Designing a minibinder against a Bacteroidota phosphohistidine phosphatase

The chemical problem at this site on a Bacteroidota phosphohistidine phosphatase is one of mixed character. Acidic and basic side chains share the surface with proline and aromatic rings, many of them in loops, and a binder has to compensate for the water it strips from any polar group it covers. We begin with a helical minibinder of 66 residues. All structures here are models, and all effects on binding are predicted from them rather than measured.

Target sequence: MKTLYIIRHAKSSWENPTMSDLDRPLNERGKRDAPRMGKRLKEKAIQPSVMISSPAKRAFGTAKRIAEVLGYPKEKIKKEKSLYHGDEVGMLSAVQDINDKHDVAILFGHNPGLTDFVNSLMDGEMDIDNVPTCGVVAFELNLEHWKDAAWGKGKMLFFDYPKSKED

Starting binder: MSERQRLRRRLRRYIRRAYEKLEAGELTGAERIEYLRALYLYFLASPGDDDHAEYYLQQLQEARRQ

This is the structural model for those sequences.
């Protein structure tokens, strides 16, 4: 049994238009939303054994803030470039490469590829229209090995995002 | 499915295919303009992403001037 959490980076800053996209940071809303969603994960007693992030500053910044709330060491967060430029195939490959010693993984990525990925991974007829910034989609995968992850094999446990409730 | 949801789905499919060409070094200048337009429209249609849409509009306008 494997549990996978897919998180879109929190809201980013557009204040410096000359900054490279890779280096574009979170804005003030994003800095608040990331720990807010971290608290919701902590309240669900979610304890990841691996966190893997796009190398983009906004994604890694989201990952670090959620890691802090969950008590996960930020220096152990892995960077994976296929999550930055990733279409859904690149995201699936990143999941398939997770070491089997890990049963609970969180991945941080970007739209539009992230929304494609969660919809393609999901079993059943449900279709998520849009994963907003700092949105979290949780999957249960009835698999022994991460390499066996495949389209249509994810049972969605929940979909949550900052504006789903006030807290 | 709403009209907005259908539009976003079509745009995601196009963006995915254009990105594959971009990664392969096969995206033409005309295709790059359409790729930027698709990203603009996608984020414009996405709740809470207006600033993201504005970024791609600026990129599109710059690309058209070249």
């Amino acid at each position: 049994m494997k549990t996978l959490y897919i998180i879109r980076h929190a809201k980013s800053s557009w204040e410096n238009p000359t900054m490279s996209d890779l280096d574009r940071p979170l804005n003030e809303r994003g800095k608040r939303d990331a720990p807010r969603m971290g608290k919701r994960l902590k309240e669900k007693a979610i304890q990841p054994s691996v966190m893997i992030s796009s190398p983009a500053k906004r994604a890694f910044g989201t990952a670090k803030r959620i890691a802090e709330v969950l008590g996960y060491p930020k220096e152990k967060i892995k960077k994976e470039k296929s999550l930055y430029h990733g279409d859904e195939v690149g995201m699936l490959s990143a999941v398939q490469d997770i070491n089997d010693k890990h049963d609970v993984a969180i991945l941080f990525g970007h739209n539009p590829g992230l929304t494609d990925f969660v919809n393609s991974l999901m079993d059943g007829e449900m279709d998520i229209d849009n994963v907003p910034t700092c949105g979290v989609v949780a999957f249960e995968l009835n698999l022994e090995h991460w390499k066996d992850a495949a389209w249509g094999k994810g049972k969605m446990l929940f979909f949550d995002y900052p504006k789903s409730k006030e807290d | 499915m709403s009209e907005r949801q259908r539009l976003r789905r079509r745009l995601r499919r196009y963006i995915r295919r254009a990105y594959e060409k971009l990664e392969a070094g096969e995206l033409t200048g005309a295709e790059r303009i359409e790729y930027l337009r698709a990203l603009y429209l996608y984020f414009l249609a996405s709740p809470g992403d207006d600033d993201h849409a504005e970024y791609y509009l600026q990129q599109l306008q710059e690309a058209r001037r070249q």

In the starting model, helix 1 of the binder presents arginines to the target's Glu88, Asp116, Asp127 and Asp129. Helix 2 rests on target Pro112, the following loop reaches target Arg8 and Lys11, and helix 3 lies against target Trp14. Each design is compared with the parent sequence, meaning the best one so far.

1. R12K/F43Y versus the parent sequence: a large advantage to the parent in predicted binding. Binder Arg12, in helix 1, forms a salt bridge with target Asp116 and a hydrogen bond to the backbone of target Asp129, while binder Phe43, in helix 2, lies against target Asn111 and Pro112. Lysine keeps the charge but has less reach, and tyrosine adds a hydroxyl that may be costly to bury. The variant cannot be placed reliably, and neither replacement can be blamed alone.

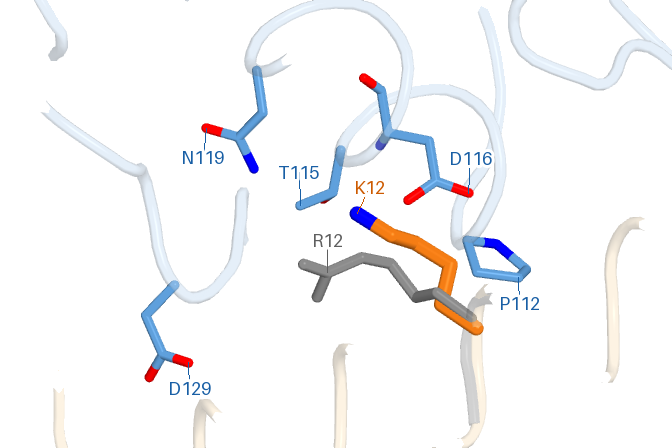
R12K laid onto the parent's pose near target Pro112, Asp116 and Asp129, with the old side chain gray, the new one orange and target residues blue. Each close-up shows one of several predicted models, with close polar atoms joined by dashes; only those that persist from model to model count as bonds in the text.

2. As a result of Y42F, predicted affinity decreases. Binder Tyr42, in helix 2, sits against target Pro112. Phenylalanine keeps the ring, yet the model no longer settles on a convincing complex. The hydroxyl appears to matter, although the parent's contacts do not show why.

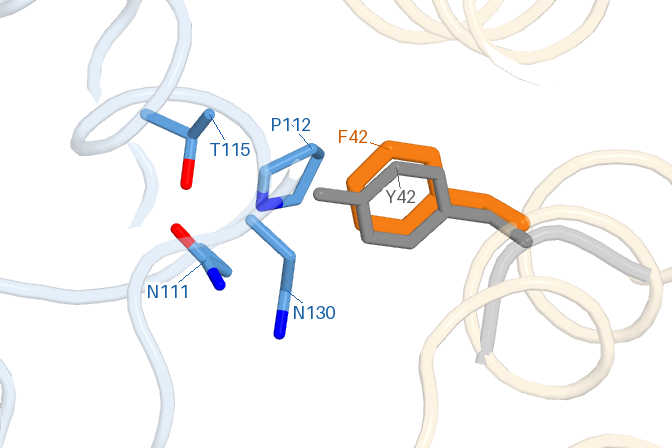
Y42F near target Asn111, Pro112, Thr115 and Asn130.

3. What F43S does, basically, is sharply reduce predicted binding. The binder's Phe43 ring covers target Asn111 and Pro112, and serine is much too small to fill that space. There is no dependable pose to inspect, but lost nonpolar packing is the natural inference.

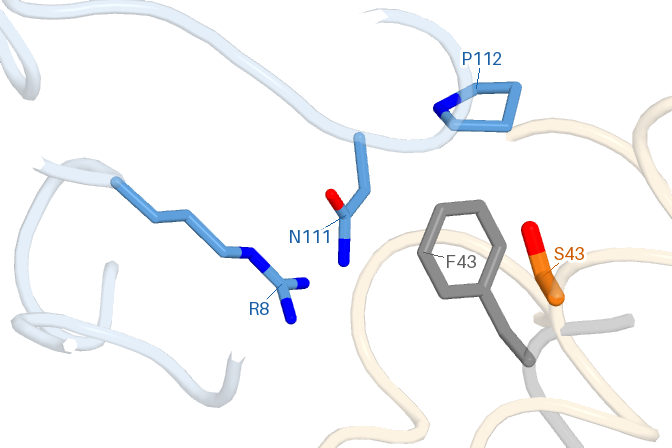
F43S with target Arg8, Asn111 and Pro112.

4. Once R8K/Y42E is introduced, the design is expected to bind more weakly. In the parent, binder Arg8 in helix 1 pairs with target Asp129, and binder Tyr42 meets target Pro112. Lysine might preserve the ion pair, whereas a carboxylate seems a poor substitute for a ring against proline. The variant's placement is uncertain, however, and the two effects cannot be separated.

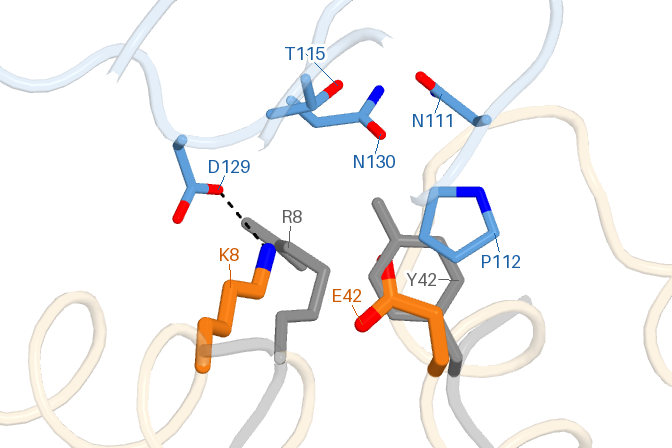
R8K/Y42E near target Asn111, Pro112 and Asp129.

5. Computed affinity following Y55F turns out lower. Binder Tyr55, in helix 3, leans on target Trp14, which phenylalanine could in principle also do. No trustworthy arrangement emerges for the variant, so the cost of removing this hydroxyl goes unexplained.

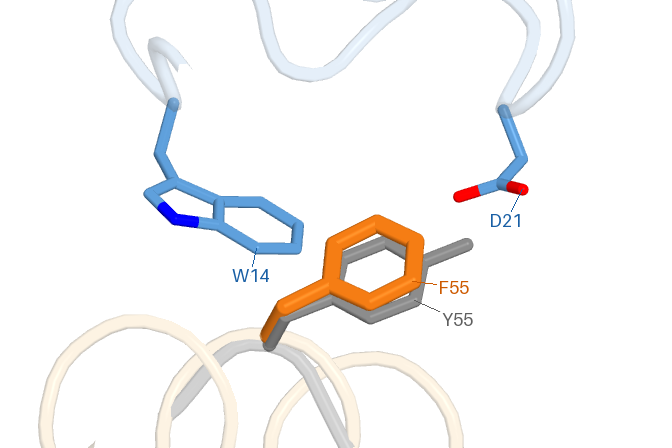
Y55F beside target Trp14 and Asp21.

6. Let's talk about P47D. It is predicted to hurt binding. Binder Pro47, in the loop between helices 2 and 3, only grazes target Asn130, and the variant has no well-defined binding mode. Proline restricts the backbone, so it may help position its neighbours Gly48 and Asp49, which engage target Lys11 and Arg8 respectively. The added charge could also contribute.

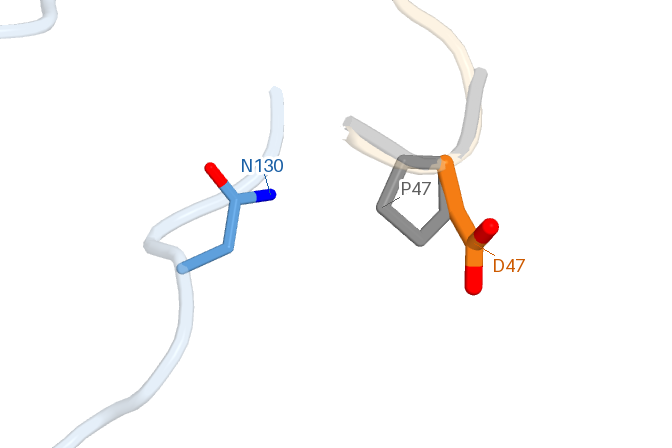
P47D beside target Asn130.

7. D50E versus the parent sequence: the advantage in predicted binding goes to the variant. Binder position 50 lies at the start of helix 3, and neither aspartate nor glutamate makes a persistent contact with the target, so the interface offers no explanation. Glutamate generally favors helices more than aspartate does, which might help indirectly. D50E is carried forward.

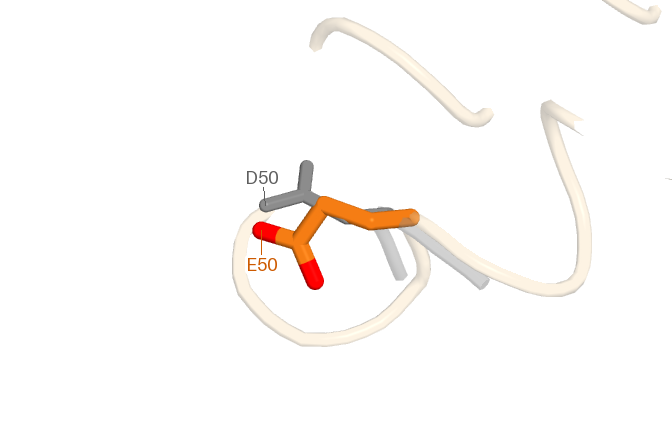
D50E, with no target residue near enough to be drawn.

8. As a result of D51V, modelled affinity falls steeply. Binder Asp51, early in helix 3, lies against target Trp14. A hydrophobic side chain might seem a good neighbour for an indole, but the valine variant cannot be positioned with confidence. Its branched shape may fit poorly, or the site may need a polar group.

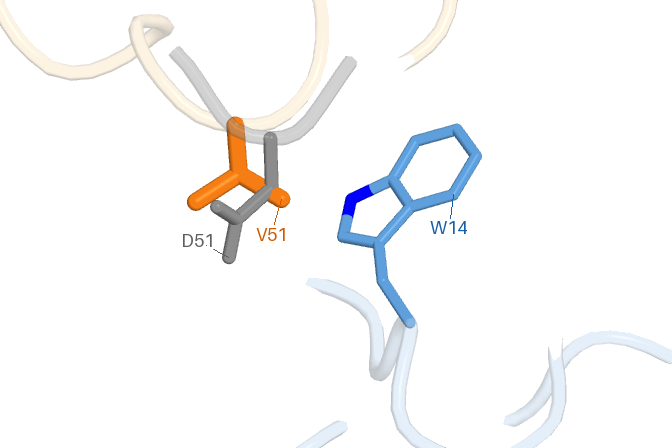
D51V beside target Trp14.

9. What R12Y/R16K does is greatly boost predicted binding. Binder position 12 gives up its salt bridge to target Asp116 and its hydrogen bond to the Asp129 backbone. The tyrosine instead packs against target Pro112, Gly113 and Asp116, and hydrogen-bonds to both the backbone and side chain of target Glu88. A flat ring with a polar tip plausibly suits this proline and glycine surface with an acid at its edge. One turn along helix 1, binder Lys16 keeps the salt bridge to target Glu88 while shifting its packing from that residue to Asp87.

Elsewhere, target Asp129 gains a salt bridge from binder Arg4 and a hydrogen bond to its backbone from binder Arg8, while binder Tyr19 loses its bond to the backbone of target His85. This design alone cannot divide the credit, and both replacements join D50E in the parent sequence.

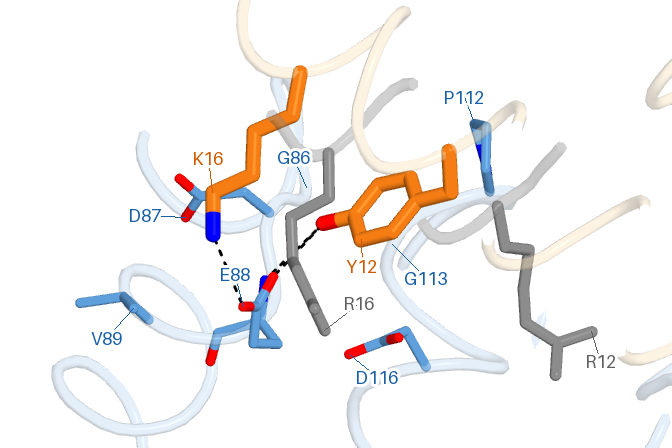
R12Y/R16K among target Asp87, Glu88, Pro112, Gly113 and Asp116.

10. Once D51V is introduced into this new parent, the design becomes a much weaker binder by prediction. This time there is a pose to examine: valine touches target Trp14 as aspartate does, and binder Gln5 even gains a hydrogen bond to the backbone of target Ile128. These contacts do not account for the loss, which suggests that touching the indole is only part of the aspartate's job.

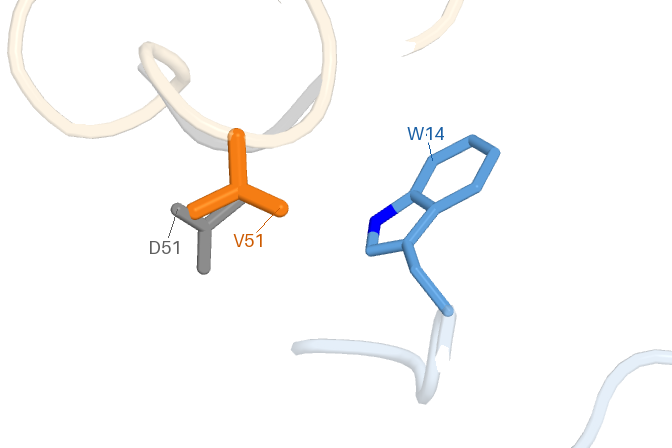
D51V and the neighbouring target Trp14.

11. Predicted affinity following Y12R turns out far lower. The binder's restored arginine recovers the salt bridge with target Asp116 and still meets Pro112, but lacks the tyrosine's packing on target Gly113 and its hydrogen bonding to Glu88. Because binder Lys16 stays in place, this reversal isolates the value of Tyr12. Shape and hydrogen bonding apparently outweigh an ion pair here.

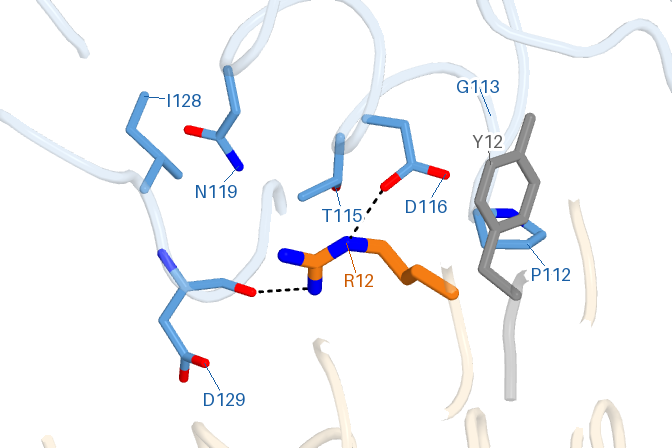
Y12R near target Pro112, Gly113, Asp116 and Asp129.

12. Consider Q5E/S46T. It is predicted to hurt binding badly. Binder Gln5, in helix 1, rests against target Asp129, and glutamate there brings a negative charge close to both Asp127 and Asp129. In the binder's loop, Ser46 merely brushes target Asn130, whereas threonine packs against it. Repulsion is the likelier cause, though this pair alone cannot establish that.

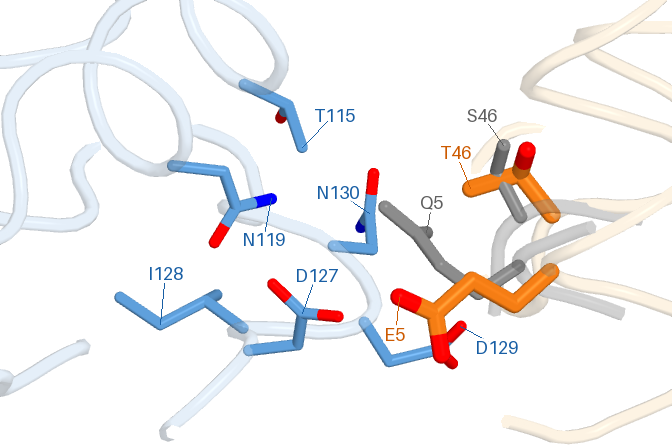
Q5E/S46T near target Asp127, Asp129 and Asn130.

13. Y42F versus the current parent sequence: a large advantage to the parent in computed binding. The binder's phenylalanine sits on target Pro112 just as the tyrosine does, so the contacts leave the difference unexplained. Removing this hydroxyl has now been costly in two backgrounds. It may orient the ring or support the binder's own structure.

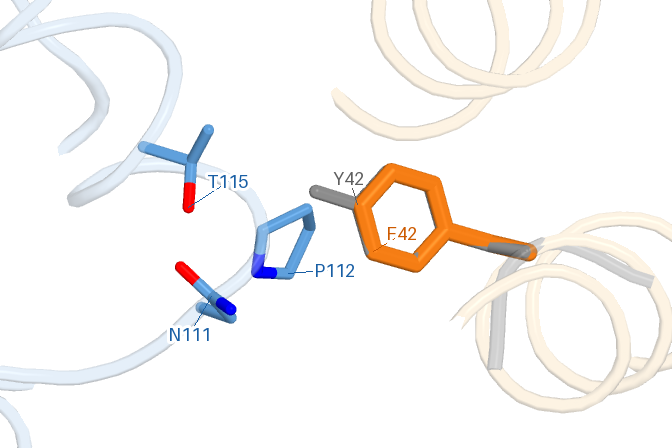
Y42F with target Asn111, Pro112 and Thr115.

14. As a result of H52D, predicted affinity increases. Binder His52, in helix 3, lies against target Trp14, whereas aspartate forms a salt bridge with target Arg8, already a partner of binder Asp49. An extra carboxylate seems well matched to this basic patch.

The surroundings adjust too. Target Trp14 gains a hydrogen bond from binder Asp51, something a valine side chain could not provide, and packing from binder Glu54. Binder Leu39 settles onto target Pro112, while binder Gln5 loses contact with target Asp129. H52D is carried forward.

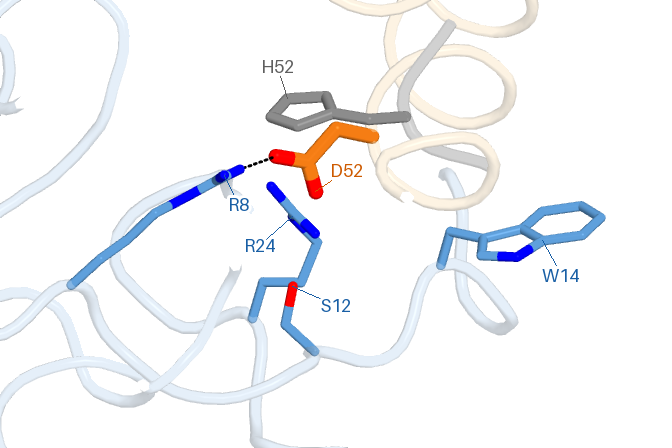
H52D among target Arg8, Ser12, Trp14 and Arg24.

15. What Y12R does in this background is strongly reduce expected binding. The binder again trades hydrogen bonding to target Glu88 for a salt bridge with Asp116, and loses its position 12 packing on target Asp87 and Gly113. Farther away, binder Gln59 releases the backbone of target Pro17. Binder Gln5 regains target Asp129 and binder Asp52 pairs with target Arg24, but these gains evidently do not make up for the tyrosine.

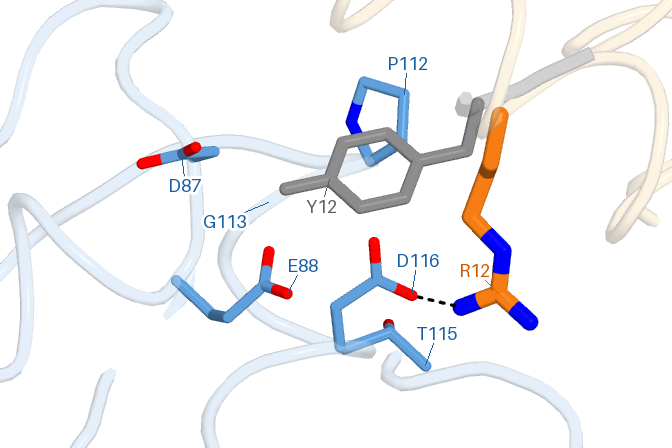
Y12R with target Asp87, Glu88, Pro112, Gly113 and Asp116.

16. Once S46T is introduced, the design is predicted to bind about as tightly as before. The threonine in the binder's loop turns a glancing contact with target Asn130 into packing. Binder Gln5 gains a hydrogen bond to target Asp129, and binder Asp52 a salt bridge to target Arg24. In exchange, binder Arg8 loses its bond to the target's Asp129 backbone, and binder Tyr12 and Ile15 lift off target Asp87 and Pro112 respectively. The tie points toward Q5E as the liability in design 12, although the parent there is different. Ser46 is retained.

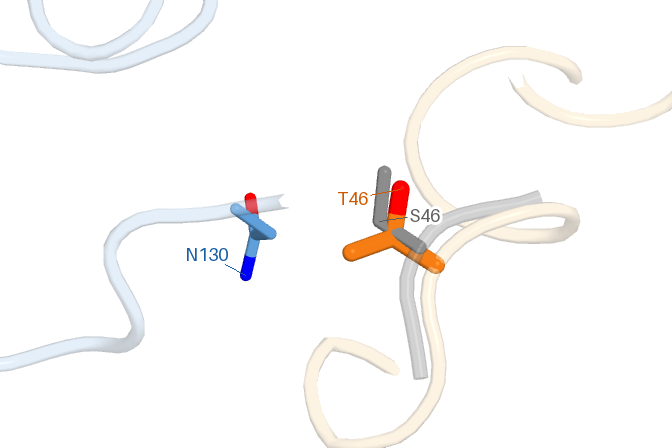
S46T beside target Asn130.

The best overall is design 14, which carries R12Y/R16K/D50E/H52D. Its interface is modelled with confidence, and its predicted binding is far better than that of the starting binder.

Final binder: MSERQRLRRRLYRYIKRAYEKLEAGELTGAERIEYLRALYLYFLASPGDEDDAEYYLQQLQEARRQ

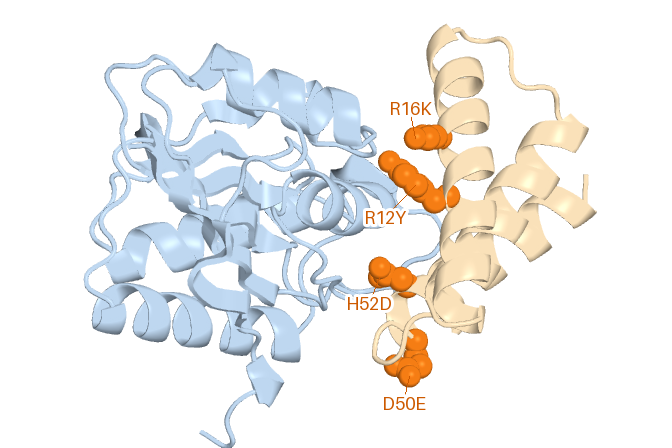
The whole final complex, with the target pale blue, the binder pale orange and the side chains changed by R12Y/R16K/D50E/H52D as orange spheres.

The predictions favor a binder that gathers aromatic rings around target Asn111 and Pro112. Binder position 12 prefers tyrosine to arginine, probably because it can pack there while hydrogen-bonding to target Glu88. Position 42 prefers tyrosine to phenylalanine, and position 43 phenylalanine to serine. Binder Ile15 and Leu39 add nonpolar contact, though neither is varied here.

Around this centre, the favored models match charge locally. Binder Arg4 and Arg8 face target Asp129, binder Lys16 faces target Glu88, and binder Asp49 and Asp52 face target Arg8. Against target Trp14, the predictions favor keeping binder Asp51, which in the final model hydrogen-bonds to both that residue and target Asn27, along with binder Tyr55. Glutamate is preferred at binder position 50 despite having no lasting contact.

The predictions argue against removing the hydroxyl from binder Tyr42 or Tyr55, placing valine at 51, exchanging the loop's Pro47 for aspartate and, probably, putting an acid at position 5 beside the target's acidic loop.